Designing a minibinder against the bacterial Fe2+ transport protein FeoA

This site on FeoA poses a problem of mixed chemistry. Greasy side chains and exposed backbone lie among arginines and histidines, across helices, strands and loops. A binder has to cover the nonpolar surface while offering partners to the polar groups it shields from water.

Target sequence: MIFRSRRAAKALAHHEHEIGCTSLCCAKSGQSLCVTRLCGGANECAKLRELGVREGALVTVLQHGTPILIRIDGARFGIGQSAAENVLCDVIG

Starting design, a minibinder of 93 residues: SSPKERFLDLFEEIDVGENAVPTLKEYVKILERMAKLLDPENRKEFQEALNALREVVERGSEDDEELARVAKRMDDVRVRIVREFIAELEAQQ

Here is the predicted structure of the unmutated complex.
């Protein structure tokens, strides 16, 4: 039970992560960002690229949370905060 | 595992697992699974937030502010419950 509780606590800590870092997980609701690098595992990165999350992509954060709701190129979907940790971005608006 | 533990497992799956990059409809389906694991008091509040989110998603609204509002409400309720369950499980040690 402790092992499962610690996993959920980690996920909760990611949800409450401090805003202001250079990854998508720290983006604020309403921000626009440009993806600069995908640092995750090969399968995760491939999935993200299929959805349009790739270097140079413009992302609007619709609502921070778990998942983070984003819009990219007209499509809307969620991205978990641990996955978003591995999506590095520059804030553009 | 207990219903609380299963609820926490689903929360973690949204953050880092198989369901970490959901479509909006997939997100609603995951939330429906989570709702079934809750006690009556928490389920009432969770279901009210979920109903609001589901309605926006099923209607296909392109109003990003509307989606953000119902998503924030849903996330706030869910995180509060996750925090409660983690605290309860840790207290049982």
């Amino acid at each position: 039970m402790i092992f499962r509780s610690r996993r959920a606590a980690k996920a909760l800590a990611h949800h409450e992560h401090e805003i202001g870092c250079t990854s998508l997980c720290c983006a604020k609701s309403g921000q626009s960002l440009c993806v600069t690098r995908l640092c995750g595992g090969a399968n995760e990165c491939a999935k993200l690229r299929e959805l349009g999350v790739r270097e140079g992509a413009l992302v609007t954060v619709l609502q921070h949370g778990t998942p983070i709701l984003i819009r990219i190129d007209g499509a809307r979907f969620g991205i978990g905060q641990s996955a978003a940790e591995n999506v590095l971005c520059d804030v553009i608006g | 595992s207990s219903p609380k533990e299963r609820f926490l497992d689903l929360f973690e799956e949204i953050d880092v697992g198989e369901n970490a990059v959901p479509t909006l409809k997939e997100y609603v389906k995951i939330l429906e699974r989570m709702a079934k694991l809750l006690d009556p008091e928490n389920r009432k509040e969770f279901q009210e937030a979920l109903n609001a989110l589901r309605e926006v998603v099923e209607r296909g609204s392109e109003d990003d502010e509307e989606l953000a509002r119902v998503a924030k409400r849903m996330d706030d309720v869910r995180v509060r419950i996750v925090r409660e369950f983690i605290a309860e499980l840790e207290a049982q040690q």

All structures and outcomes here are computed rather than measured, with each mutation's effect inferred from a predicted interface. Each round makes one binder mutation in the template, the best design so far, and is judged against it.

1. Binder Val79, in helix 4, rests against target Leu12 and His15. What does the extra carbon of Val79Ile do? Result: The mutation is predicted to be neutral, and the template stands. Isoleucine finds no steady partner, and binder helix 1 loses contacts with target Arg4, Ala8 and Ala11. Added bulk seems to offer nothing here.

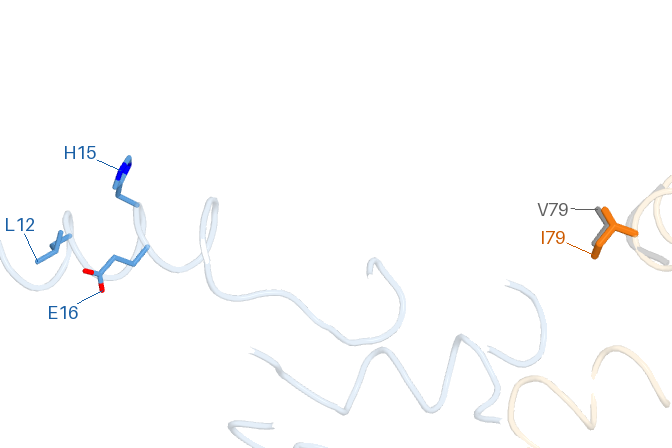
Val79Ile beside target Leu12, His15 and Glu16, with the old side chain gray, the new one orange and target residues blue. In every panel, a dashed line is a polar contact in that particular model; the text follows the consensus of the predictions, so the two can differ.

2. Binder Pro22, in a loop, lies against target Gly78, their backbones hydrogen-bonded. How does Pro22Met fare? Result: The predicted effect is positive, and Met22 enters the template. Methionine keeps the Gly78 contacts and also reaches target Pro67. Covering that nonpolar ring probably outweighs the contacts lost elsewhere, with target Phe77 and the Ser82 backbone.

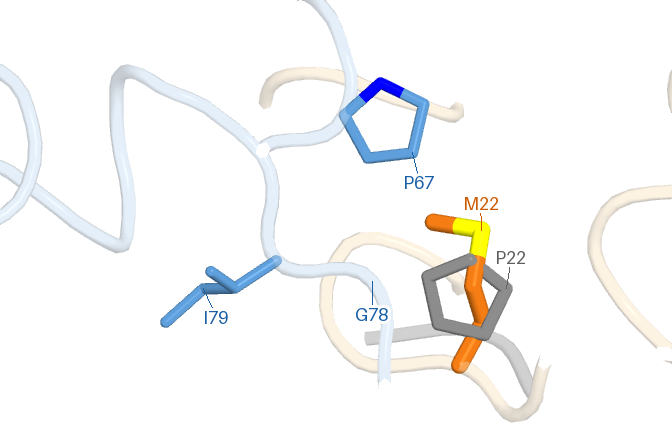
Pro22Met with target Pro67, Gly78 and Ile79.

3. Binder Leu67, in helix 4, leans on target Arg76. What follows from shortening it with Leu67Ala? Result: This is expected to hurt, so leucine stays. Alanine still touches Arg76, while binder Glu62 trades its salt bridge with target Arg71 for a backbone hydrogen bond to Arg76. Leucine's bulk may support the arrangement of these charged groups.

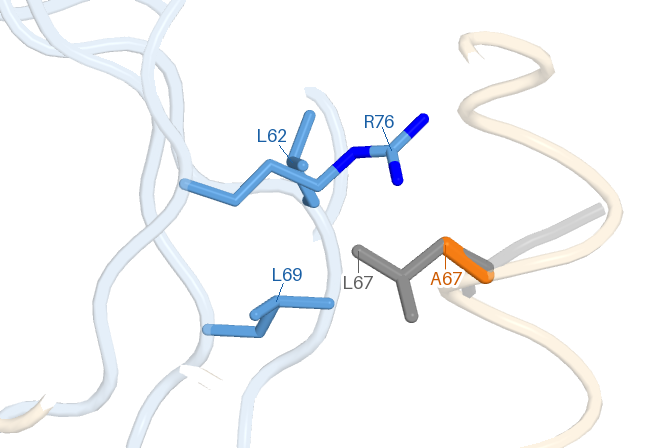
Leu67Ala with target Leu62, Leu69 and Arg76.

4. Binder Glu18, in a loop, only grazes target Lys47. Does Glu18Asp matter? Result: No real change is predicted, and Glu18 remains. Aspartate keeps the charge and the same faint contact, suggesting that the length of this acid counts for little.

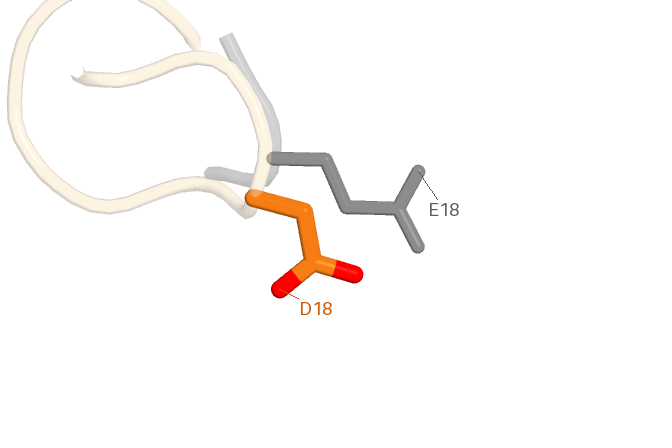
Glu18Asp, with the old binder laid onto the new pose and no target residue near enough to draw.

5. Binder Met22 covers target Pro67 and Gly78 and bonds to the Gly78 backbone. What happens with Met22Arg? Result: The mutation is predicted to be deleterious and is dropped. The backbone hydrogen bond survives, but the packing disappears. Proline and methionine both supply nonpolar contact here, which a side chain with a charged, water-seeking tip is probably less able to provide.

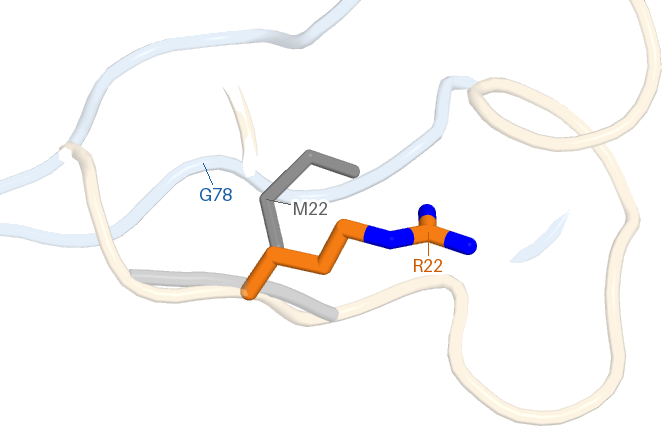
Met22Arg near target Gly78, with the old binder laid onto the new pose.

6. Binder Tyr27, in helix 2, also sits against target Pro67. How does a different ring, Tyr27His, compare? Result: The predicted effect is negative, and tyrosine is retained. Histidine still meets Pro67, so the contacts alone do not explain the outcome. Its smaller, more polar ring may cover proline less well.

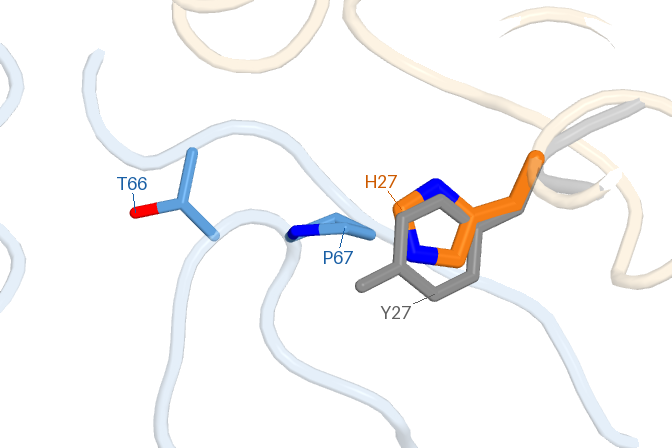
Tyr27His near target Thr66 and Pro67, with the old binder laid onto the new pose.

7. Binder Val21, in a loop, nestles against target Leu48 and Leu51. What is the effect of Val21Ala? Result: It is predicted to be neutral, leaving the template as it is. Alanine merely brushes those leucines and target Lys47, Gly78 and Ile79. Valine's packing therefore appears dispensable.

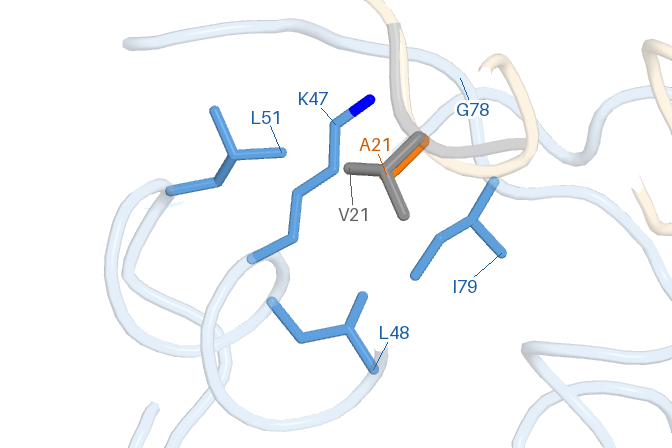
Val21Ala near target Lys47, Leu48, Leu51, Gly78 and Ile79, with the old binder laid onto the new pose.

8. In the current template, binder Val79 has no lasting contact with the target. What does Val79Asn bring? Result: The mutation is predicted to be beneficial, and Asn79 joins Met22 in the template. Asparagine touches target Leu12 and hydrogen-bonds to His15. Elsewhere, binder Arg78 gains packing against target Thr66, and binder Leu24 leaves target Leu69. The likely advantage is an amide that can partner histidine, as neither valine nor isoleucine can.

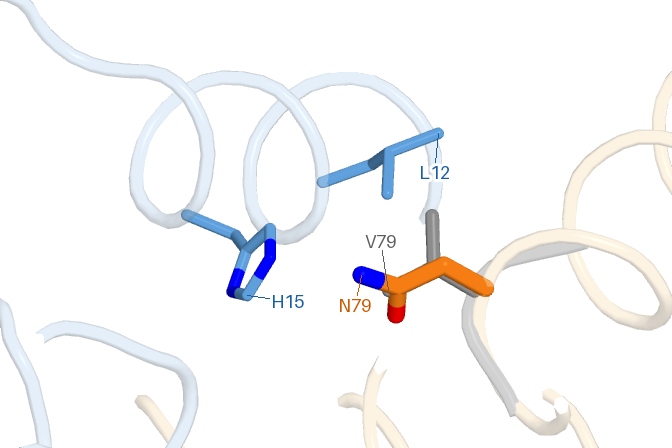
Val79Asn near target Leu12 and His15, with the old binder laid onto the new pose.

9. Binder Asn19, in a loop, has no consistent target partner. Does the added charge of Asn19Lys register? Result: It is expected neither to help nor to hurt, and is not kept. Lysine also finds no partner, so its charge probably stays in water.

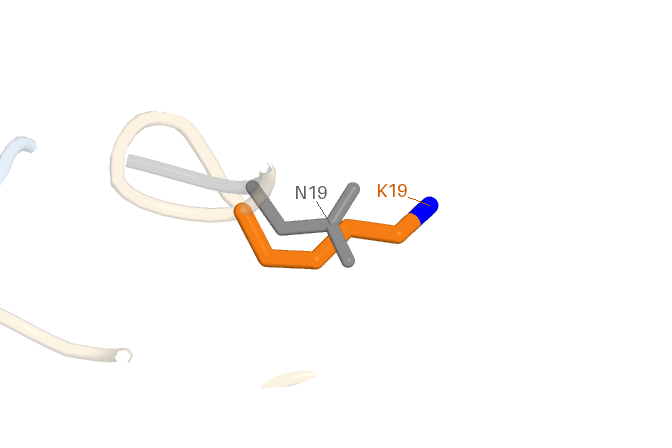
Asn19Lys, with no target residue near enough to draw.

10. Binder Lys72, in helix 4, lies along target Gln63. How does the aromatic replacement Lys72Tyr do? Result: The predicted effect is negligible, and lysine stays. Tyrosine only skims Gln63, which suggests that neither close packing nor positive charge is needed here.

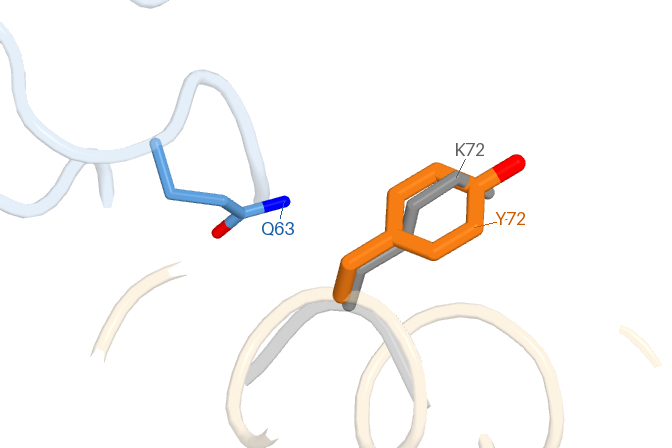
Lys72Tyr with target Gln63.

11. Binder Glu5, early in helix 1, touches target Met1. What comes of Glu5Asp? Result: The prediction is neutral, and the template is unchanged. The shorter acid loses Met1, and binder Leu8, Asp9 and Phe11 lose contacts with target Ala8, Arg4 and Ala11, respectively. This edge of the interface appears to contribute little.

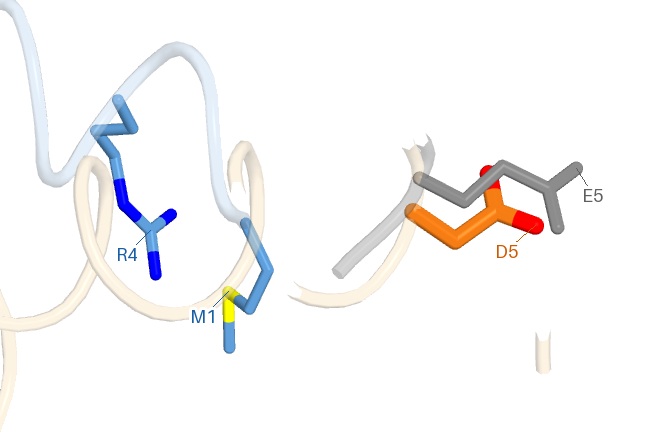
Glu5Asp with target Met1 and Arg4.

12. Binder Arg78, in helix 4, presses against target Thr66 and hydrogen-bonds to its backbone. What does the charge reversal Arg78Glu do? Result: Little difference is predicted, so arginine remains. Glutamate hardly reaches Thr66, and packing shifts away from target His15 and Gln63 toward Arg4, Gly65 and Leu69. These gains and losses may cancel.

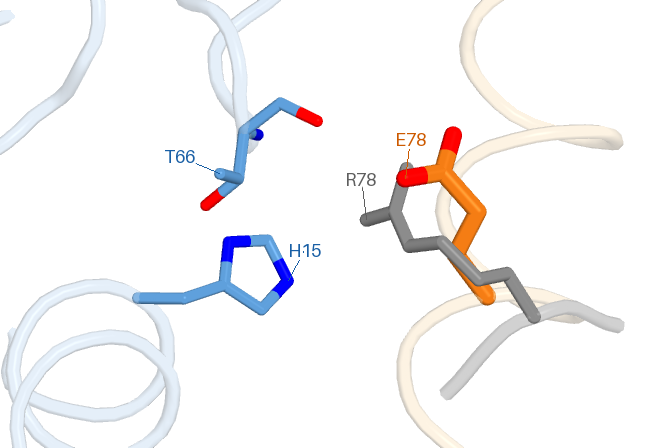
Arg78Glu with target His15 and Thr66.

13. Binder Asp64, in helix 4, touches target Leu62 and forms salt bridges with Arg71 and Arg76. How does Asp64Trp fare? Result: It is predicted to be strongly deleterious and is discarded. Tryptophan lies against target Gly30 and Leu62, but the salt bridges are gone. New nonpolar contact apparently cannot replace a carboxylate beside these arginines.

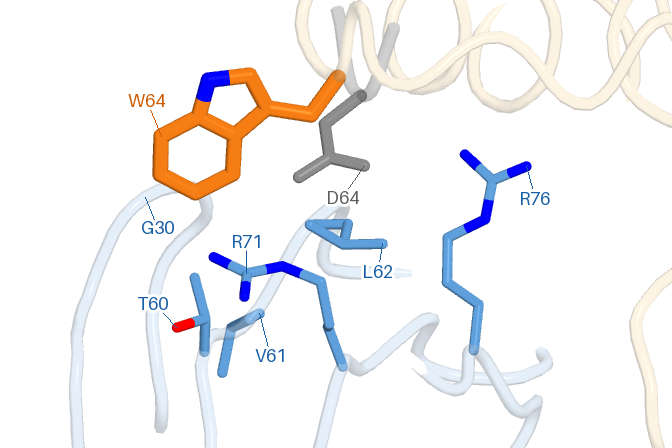
Asp64Trp with target Gly30, Thr60, Val61, Leu62, Arg71 and Arg76.

14. Binder Asp64 thus still pairs with the target arginines beside Leu62. What about the more compact Asp64Pro? Result: This is expected to hurt, though less than tryptophan, and aspartate stays. Proline makes no salt bridges and scarcely meets Leu62. Loss of the charge is the likely shared cause, with tryptophan's bulk perhaps adding a further cost.

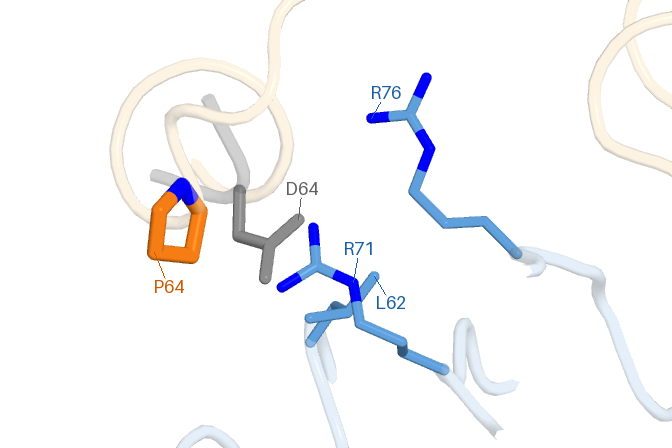
Asp64Pro with target Leu62, Arg71 and Arg76.

15. Binder Ile86, late in helix 4, covers target Ala8 and Ala9. Does Ile86Phe change things? Result: The mutation is predicted to be neutral and is not adopted. The ring settles on target Ser5 and Ala9, while binder Asp75 and Asn79 lose their contacts with target His15. Either the new packing compensates, or the His15 hydrogen bond is only part of what favors Asn79.

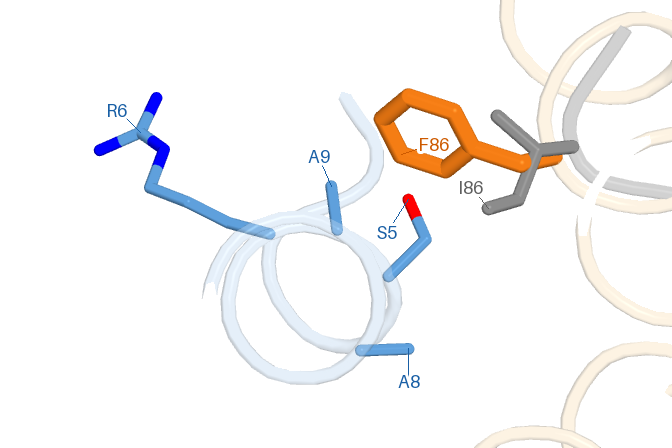
Ile86Phe with target Ser5, Arg6, Ala8 and Ala9.

16. Binder Asp9, in helix 1, forms salt bridges with target Arg4 and Arg7. What follows from Asp9Trp? Result: The predicted effect is negligible, and Asp9 remains. Tryptophan holds no steady contact, binder Glu12 loses its own bridge to Arg7, and binder Phe11 gains target Ala8. These ion pairs seem to matter much less than those of Asp64, perhaps because water screens them more.

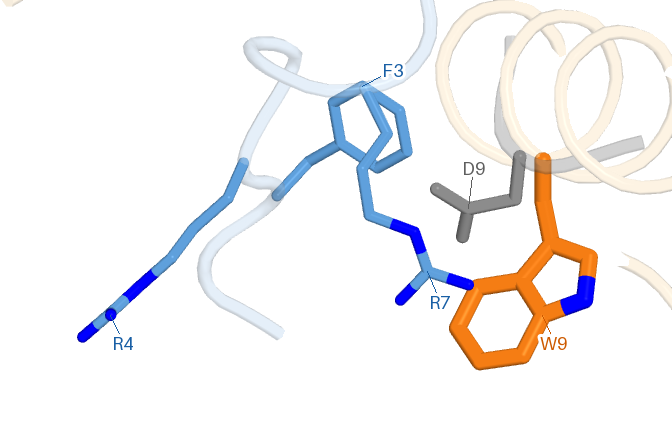
Asp9Trp with target Phe3, Arg4 and Arg7.

17. Binder Ala71, in helix 4, sits against target Gln63. What does the larger side chain of Ala71Leu do? Result: The predicted effect is strongly negative, and alanine is kept. Leucine contacts target Leu69 instead, binder Leu24 moves from target Arg76 to Leu69, and binder Phe11 leaves target Thr66. The extra bulk probably disturbs a close fit.

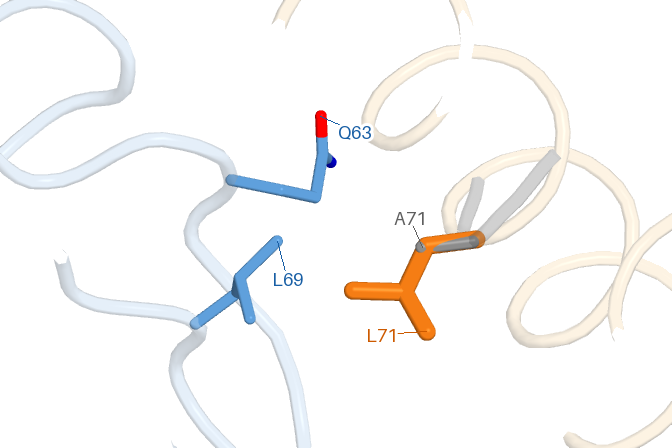
Ala71Leu with target Gln63 and Leu69.

The best design overall is Pro22Met + Val79Asn. It is predicted to be far better than the starting design, and its interface is modelled with confidence.

Final sequence: SSPKERFLDLFEEIDVGENAVMTLKEYVKILERMAKLLDPENRKEFQEALNALREVVERGSEDDEELARVAKRMDDVRNRIVREFIAELEAQQ

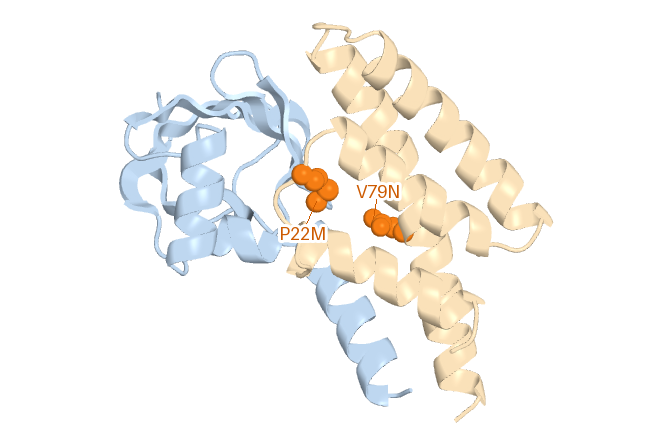
The whole final complex, with the target pale blue, the binder pale orange and the side chains changed by Pro22Met + Val79Asn as orange spheres.

Against this target, the predictions favor nonpolar cover for Pro67 and Gly78. Binder Met22 supplies it while pairing with the Gly78 backbone, and tyrosine is preferred to histidine at binder position 27. They also favor an acid at binder position 64, facing target Arg71 and Arg76, with leucine nearby at 67. Further along helix 4, the preference is for a small residue at 71 and a polar amide at 79, beside target Leu12 and His15.

The predictions argue against removing the charge at binder position 64, enlarging 71, trimming 67 or placing arginine at 22. The mutations tried at binder positions 5, 9, 18, 19, 21, 72, 78 and 86 make little predicted difference, even where they remove salt bridges or packing, so a modelled contact is not always one that the interface depends on.